Mutating a nanobody against a Thioclava DUF3140 protein

Target, a DUF3140 domain-containing protein from Thioclava: MTQDEQRDILDDWHDLMNMKPAELEAWLDTEESRSACAMLGQNGQLTALKVLELARLKPTDLTAAEWSKMREITFDIERTLAAGRPADLSQQAAWRYALMNCGHDPLRY

Starting binder, a nanobody (VHH): DVQLQESGGGLVQAGGSLRLSCAASGSSGRRMNAGWWRQAPGKEREFVARIRGDPRKQLADSVKGRFTISIDSAENTLALQMNRLKPEDTAVYYCFALYRRFYWGQGTQVTVSS

Backbone model:
């Protein structure tokens, strides 16, 4: 993975990870987080735990696998946002909670 | 806030070309991370192209060699040149920009007939 690719991953991460680690930890204790469906083949809470692990590491300490995981998570957020906010209110909640399990609250802003 | 508006869509014969434009209004001077996604009928939205600061470009494999993404920083407009169009390129094309959140345009229809 090139330095340019790593910079792009970090830029996307910083733009999309809008929940602080303490907020994400508190979210994981809620029933809404436990019941949220995983996006694209991942358990929702497992993704959030991985986000917490990755957020604690310095970029210089990240392995190639960890860089690839960060890119995967940010792209999953992008794809979910690209699908659009559901019109149905109950589906909007599920959509938001799945994103929050990736570290992104789409209602923040 | 950023407002995005696409233009340039339409009906074209297979093998033809179209040029899409995306005008941005609102904020300026931001780090550029912008591009296009598309959605064909009955399918999920798929990534098409992205351009970043130091004009690095990323294109989906399905459009490499046929599509070109560019930006006019003075006009704050984004362009997608689409050449050698195929029926499978038929979709609504959405402009996006990423700056702390995703901003989306309303989409422009591209229809490629055989």
């Amino acid at each position: 993975m090139t330095q340019d690719e790593q910079r792009d991953i970090l830029d996307d991460w910083h733009d999309l990870m809008n929940m602080k680690p303490a907020e994400l930890e508190a979210w994981l204790d809620t029933e809404e987080s436990r019941s949220a469906c995983a996006m694209l083949g991942q358990n929702g809470q497992l993704t959030a735990l991985k986000v917490l692990e990755l957020a604690r590491l310095k970029p210089t300490d990240l392995t190639a696998a960890e860089w690839s995981k960060m890119r995967e998570i940010t792209f999953d957020i992008e794809r979910t946002l690209a699908a659009g906010r559901p019109a149905d209110l109950s589906q909007q909640a599920a959509w938001r909670y799945a994103l929050m399990n990736c570290g992104h609250d789409p209602l923040r802003y | 806030d950023v407002q995005l508006q696409e233009s340039g869509g339409g009906l074209v014969q297979a093998g033809g070309s179209l040029r899409l434009s995306c005008a941005a209004s609102g904020s300026s001077g931001r780090r550029m991370n912008a591009g296009w996604w598309r959605q064909a009928p009955g399918k999920e939205r798929e990534f098409v192209a992205r351009i970043r600061g130091d004009p690095r470009k990323q294109l989906a494999d399905s459009v490499k060699g046929r599509f070109t993404i560019s930006i006019d920083s003075a006009e704050n407009t984004l362009a997608l040149q689409m050449n050698r169009l195929k029926p499978e390129d038929t979709a609504v094309y959405y402009c996006f920009a990423l700056y702390r959140r995703f901003y989306w345009g309303q989409g422009t229809q591209v229809t490629v007939s055989s």

The site is largely helical and strongly acidic. Target Asp4, Asp8, Asp11, Asp12, Asp15 and Glu78 face the binder's CDR1 and CDR2, while target Phe75, Leu81 and Ala82 offer a greasier surface to its framework and CDR3. Numbering runs sequentially along each chain, not by an antibody scheme.

All structures and binding effects here are calculated, and would have to be checked by experiment. Each variant is made from, and compared with, the baseline, the best design so far.

1. p.Asp54Glu lengthens a CDR2 acid that forms a salt bridge with target Arg7. Predicted binding is about unchanged, and the baseline stays. Glu54 finds no lasting partner, so that bridge seems to be worth little.

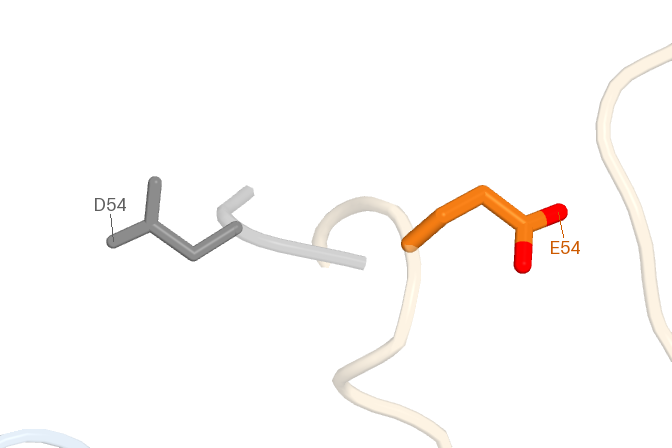
Position 54 in p.Asp54Glu, with the old side chain gray and the new orange; target residues, blue in close-ups, are too distant to appear here. Here and below, any dashes link polar atoms that lie close in one sampled model; the text counts only contacts that most of the models share.

2. p.Arg31Tyr + p.Arg52Val + p.Arg100Tyr removes an arginine from each CDR. Arg31 pairs with target Asp11 and Asp15, Arg52 with Asp8 and Asp12, and Arg100 only grazes Asp15 and Tyr109. The combination is expected to hurt binding badly. No reliable binding mode emerges, plausibly because so much positive charge is withdrawn from an acidic site, though the mutations cannot be separated.

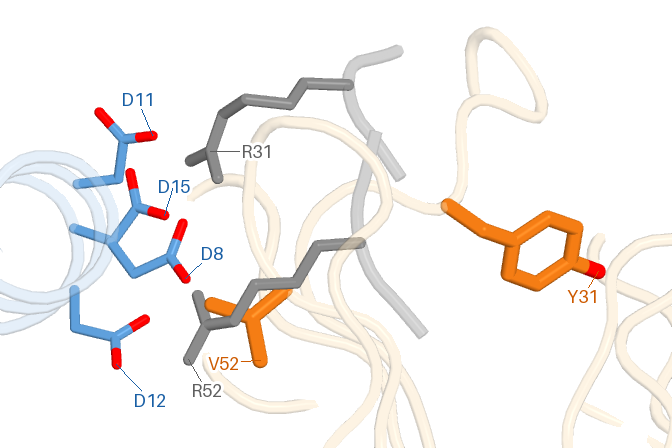
p.Arg52Val and p.Arg31Tyr, with target Asp8, Asp11, Asp12 and Asp15.

3. p.Arg56Val replaces a CDR2 arginine that lies against target Asp4 and bridges to Asp8, close to the like charge of Arg7. This is predicted to diminish binding sharply. The model cannot place the variant with confidence, suggesting that reaching the acids matters more than any repulsion from Arg7.

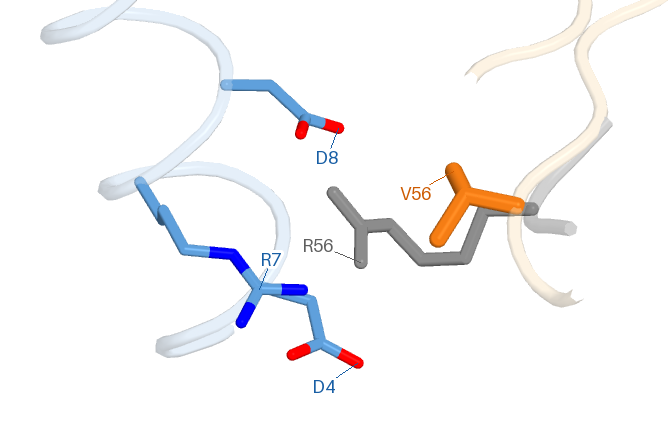
p.Arg56Val laid onto the baseline pose, with target Asp4, Arg7 and Asp8.

4. p.Arg52Tyr + p.Arg56Ala + p.Phe102Arg alters both CDR2 arginines that meet target Asp8, and a CDR3 ring resting on target Glu78 and Leu81. A large loss of binding is predicted. The pose is again uncertain; the added arginine apparently cannot make up for the charges and the ring removed.

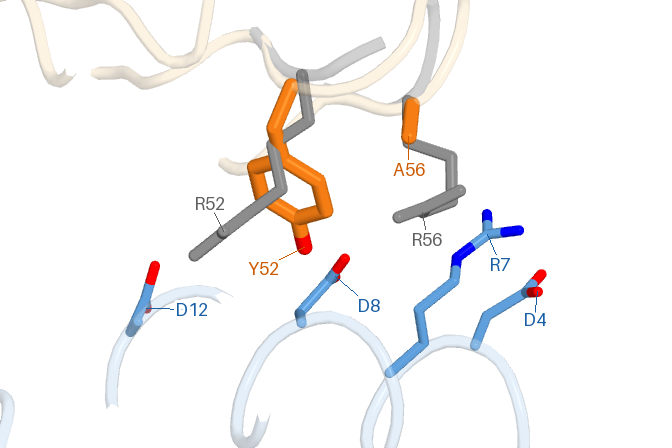
p.Arg52Tyr and p.Arg56Ala laid onto the baseline pose, with target Asp4, Arg7, Asp8 and Asp12.

5. p.Arg52Ser changes only the arginine spanning target Asp8 and Asp12. It is expected to hurt binding severely. With no dependable pose, the likeliest reading is that these acids, a helical turn apart, need a long cation. That also fits the variants carrying valine or tyrosine here.

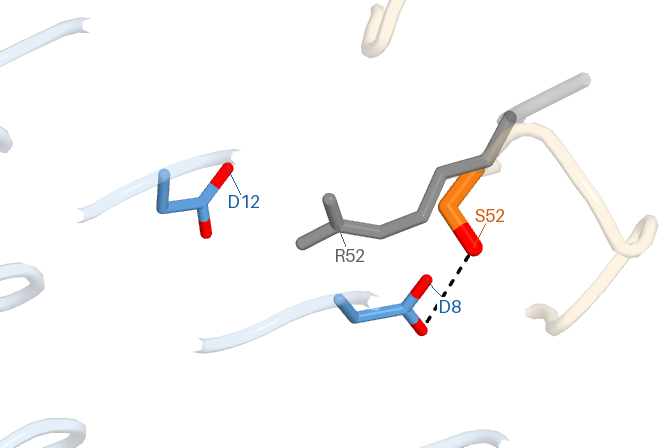
p.Arg52Ser, with target Asp8 and Asp12.

6. p.Arg31Tyr, now alone, replaces the CDR1 partner of target Asp11 and Asp15. It is predicted to diminish binding, and the starting design remains the baseline. Tyr31 holds no steady contact, so the lost salt bridges probably explain the cost, which is milder than at position 52 or 56.

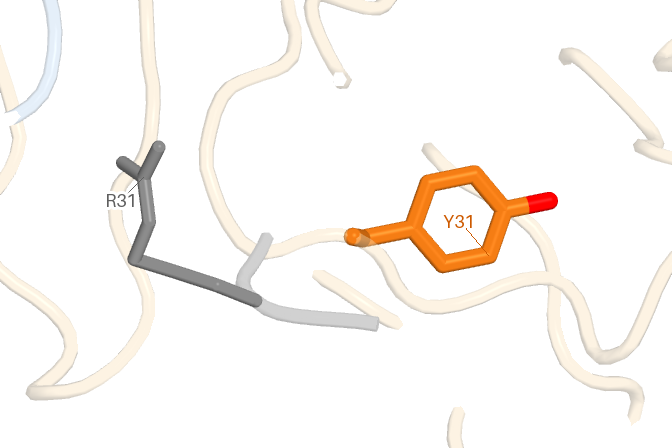
p.Arg31Tyr, with the old binder laid onto the new pose and no target residue near enough to draw.

7. p.Gly53Ser adds a small side chain at a CDR2 position with no stable target contact. The mutation is predicted to boost binding and enters the baseline. Ser53 makes no steady contact either, but the backbone of binder Arg100 gains a hydrogen bond to target Asp15. The effect looks indirect, perhaps through a less flexible loop.

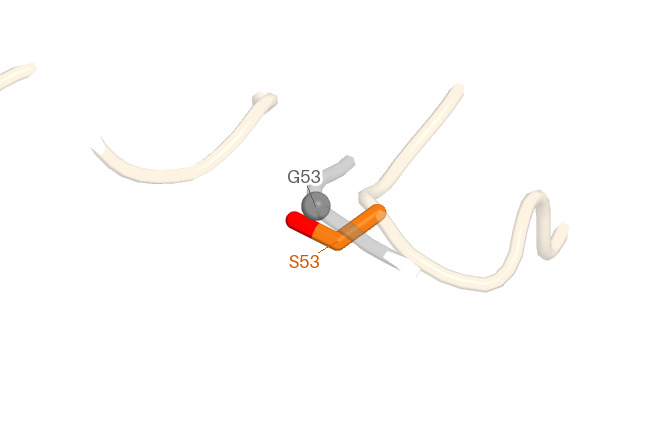
p.Gly53Ser, with no target residue near enough to draw.

8. p.Asp54Ser removes an acid that, in this baseline, sits near the like charge of target Asp4. The expected effect is neutral, and the mutation is not kept. Ser54 has no lasting contact. As with glutamate, this position seems to matter little in the present pose.

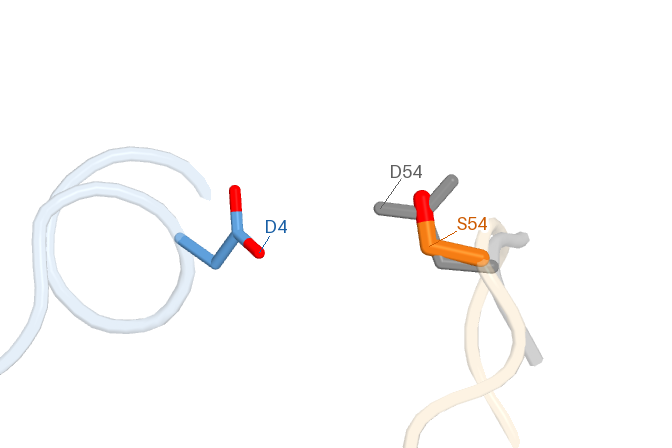
p.Asp54Ser, with target Asp4.

9. p.Leu98Tyr enlarges a CDR3 residue nestled against target Asp15 and Leu16. Binding is predicted to diminish greatly. Tyr98 leans on Asp15 and hydrogen-bonds to its backbone, while binder Phe102 reaches Leu16. However, binder Arg31 and Arg100 lose their bonds to Asp15, so in this pose the ring may crowd out better partners.

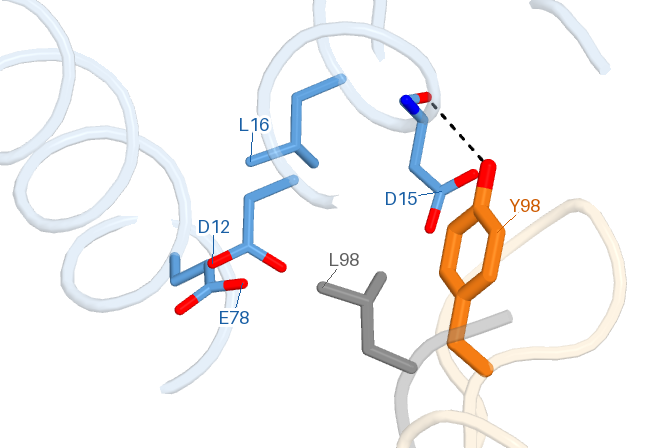
p.Leu98Tyr, with target Asp12, Asp15, Leu16 and Glu78.

10. p.Gly29Ser + p.Arg31Met + p.Leu98Phe changes a CDR1 glycine with no steady contact, the arginine on target Asp11 and Asp15, and the leucine against Asp15 and Leu16. Together they are expected to hurt, and the baseline holds. Neither Ser29 nor Met31 engages the target, and Phe98 touches only Asp15. The pose shifts, with binder Lys-free CDR2 supplying Arg50 to target Asp12 as binder Asn33 lets go of it. Earlier results make both Arg31Met and Leu98Phe plausible contributors.

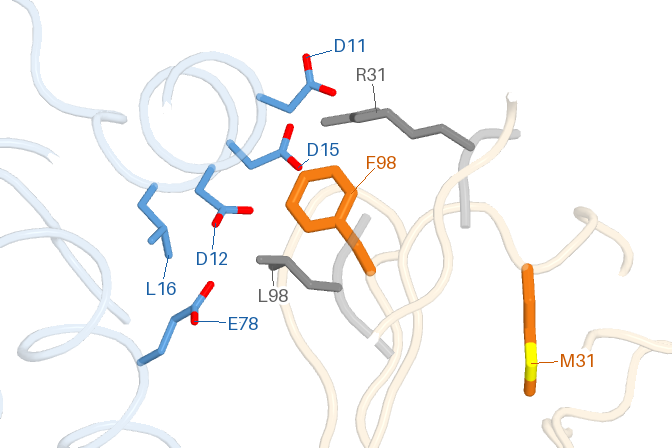
p.Leu98Phe and p.Arg31Met, with target Asp11, Asp12, Asp15, Leu16 and Glu78.

11. p.Asn33Arg + p.Arg50Lys + p.Asp54Ser alters a CDR1 hydrogen bond to target Asp12, a CDR2 salt bridge to Glu78, and the acid near Asp4. This set is expected to help, and becomes the baseline. The pose shifts: Arg33 bridges target Asp12, Asp15 and Glu78, and Lys50 bridges Asp12 and Glu78. Binder Ser54 now hydrogen-bonds to Asp11 and Ser53 to Asp15, while Arg31 gives up its Asp15 bridge. Extra positive charge amid the acids is a reasonable explanation, but no single mutation can take the credit.

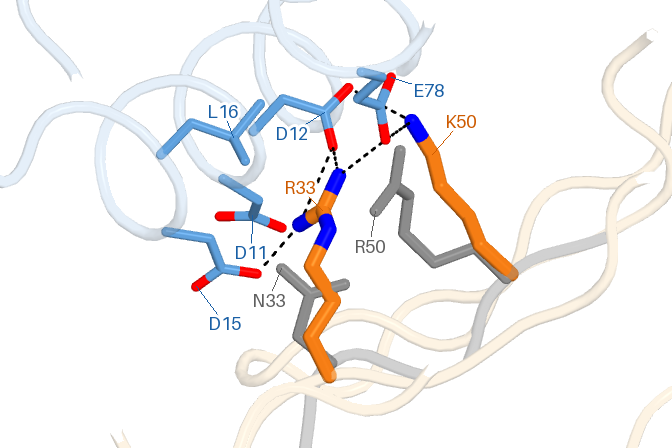
p.Asn33Arg and p.Arg50Lys, with the old binder laid onto the new pose beside target Asp11, Asp12, Asp15, Leu16 and Glu78.

12. p.Leu98Tyr returns, in a baseline where Leu98 only brushes target Asp15. Here it is predicted to boost binding and is carried forward. Tyr98 lightly touches target Asp15, Asn18 and His104. Binder Arg33 settles against Leu16, and Arg56 trades a backbone hydrogen bond at Arg7 for one at Asp4, which it also bridges. The shifted pose may leave room for the ring, although its own slight contacts hardly explain the gain.

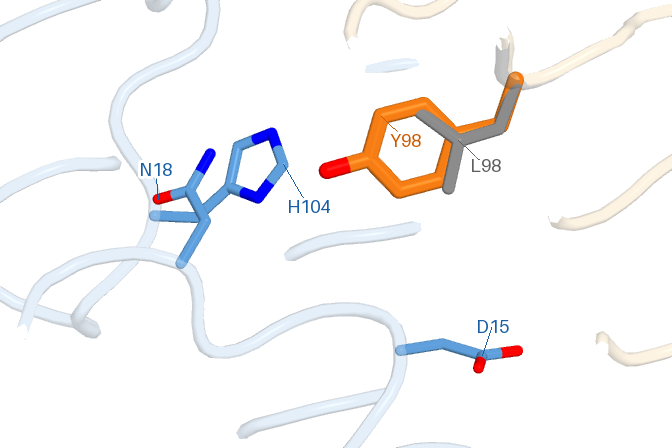
p.Leu98Tyr, with target Asp15, Asn18 and His104.

13. p.Arg33Lys + p.Ser53Lys + p.Phe102Leu changes the arginine among target Asp12, Asp15, Leu16 and Glu78, the serine bonded to Asp15, and the ring against Leu16, Leu81 and His104. The predicted result is much diminished binding. Lys33 keeps the salt bridges but loses the close packing, Lys53 finds no partner, and Leu102 retains only Leu81. Positive charge alone is apparently not enough, though the losses cannot be apportioned.

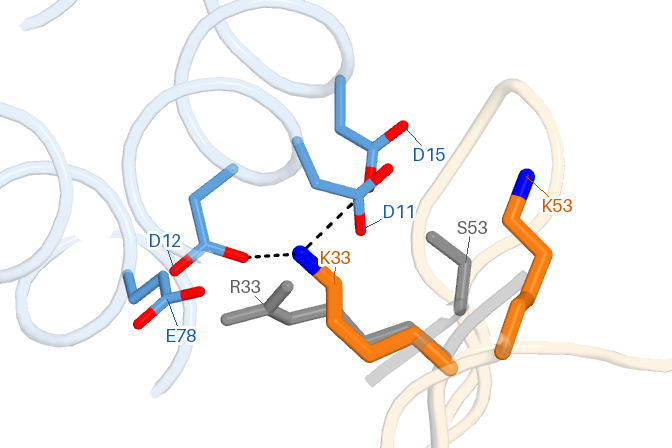
p.Arg33Lys and p.Ser53Lys, with the old binder laid onto the new pose beside target Asp11, Asp12, Asp15 and Glu78.

14. p.Arg33Tyr acts solely on the arginine bridging target Asp12, Asp15 and Glu78. It is expected to hurt considerably. Tyr33 offers just a hydrogen bond to Glu78, and binder Arg52 leaves Asp8 and picks up Asp15. A neutral ring presumably cannot satisfy this cluster of acids.

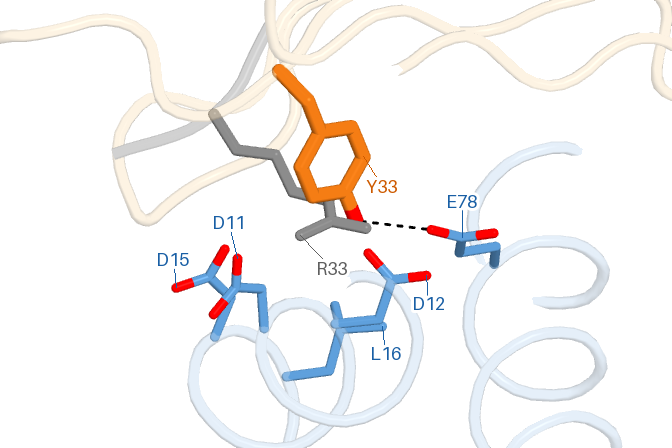
p.Arg33Tyr, with target Asp11, Asp12, Asp15, Leu16 and Glu78.

15. p.Arg33Lys + p.Arg52Pro + p.Ser53Glu changes that same arginine, the one lying across target Asp8, Asp11 and Asp12, and the serine on Asp15. Predicted binding falls steeply. No trustworthy pose is found. Losing Arg52 was very costly before, and a glutamate near Asp15 would probably add repulsion.

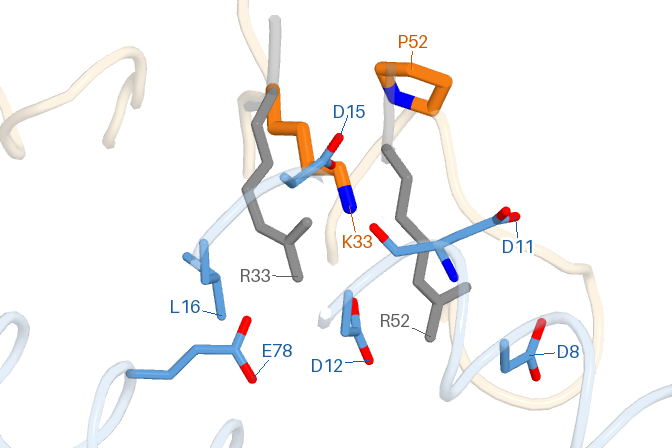
p.Arg33Lys and p.Arg52Pro laid onto the baseline pose, with target Asp8, Asp11, Asp12, Asp15, Leu16 and Glu78.

16. p.Ser53Pro replaces a residue that hydrogen-bonds to target Asp15 through both backbone and side chain. This is predicted to diminish binding heavily, leaving the baseline in place. Pro53 makes no steady contact, and binder Arg33 loses Leu16 and Glu78. Proline has neither a hydroxyl nor a backbone NH to donate, and may also distort the loop.

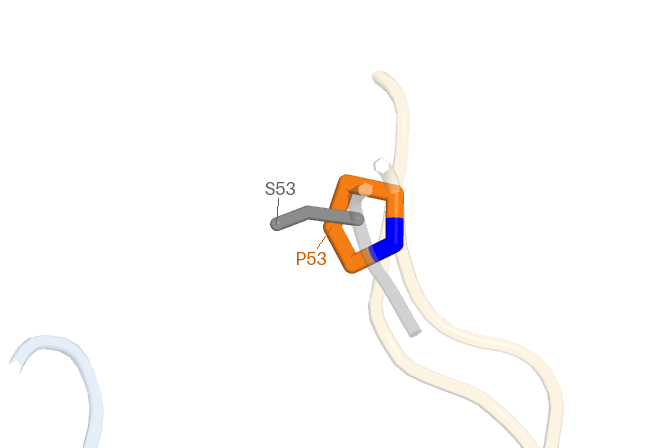
p.Ser53Pro, with the old binder laid onto the new pose and no target residue near enough to draw.

The best design is variant 12, p.Asn33Arg + p.Arg50Lys + p.Gly53Ser + p.Asp54Ser + p.Leu98Tyr relative to the start. It is predicted to bind far better than the starting nanobody, with a confidently modelled interface.

Final binder: DVQLQESGGGLVQAGGSLRLSCAASGSSGRRMRAGWWRQAPGKEREFVAKIRSSPRKQLADSVKGRFTISIDSAENTLALQMNRLKPEDTAVYYCFAYYRRFYWGQGTQVTVSS

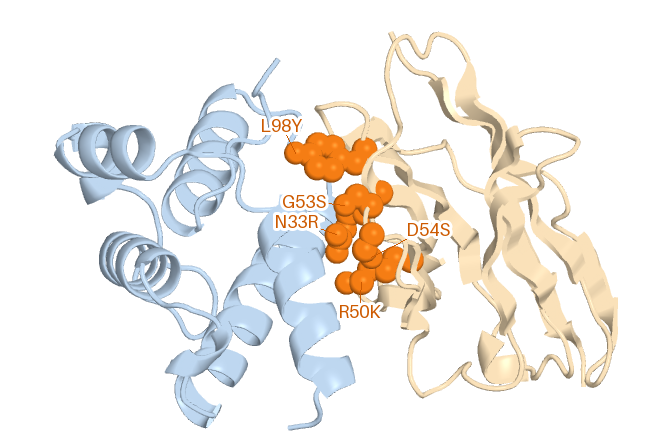
The final complex, target pale blue and binder pale orange, with side chains that differ from the start as orange spheres.

For this target, the predictions favor long cations along the acidic surface: binder Arg33 against Asp12, Asp15 and Glu78, Arg52 against Asp8 and Asp12, and Arg56 against Asp4, Asp8 and Asp11. Lys50 supports them, though it was never tried alone. Small hydrogen-bonding residues suit positions 53 and 54, with Ser53 on target Asp15 and the less firmly supported Ser54 on Asp11.

Aromatics cover the greasier side, with binder Phe102 on target Leu16, Leu81 and His104, binder Trp37 over Phe75 and Ala82, and binder Trp104 over Leu81 and Ala82. Binder Arg45 and Arg101 bond to target backbone, at Ala82 and at Leu107 and Arg108 respectively. Of these residues, only Phe102 was varied, and never singly.

The predictions argue against neutral replacements at 33, 52 or 56 in the final design, against proline at 53, and against assuming that any added positive charge will help. Tyrosine at 98 is favored only once the mutations at 33, 50 and 54 are in place, so its value appears to depend on the pose.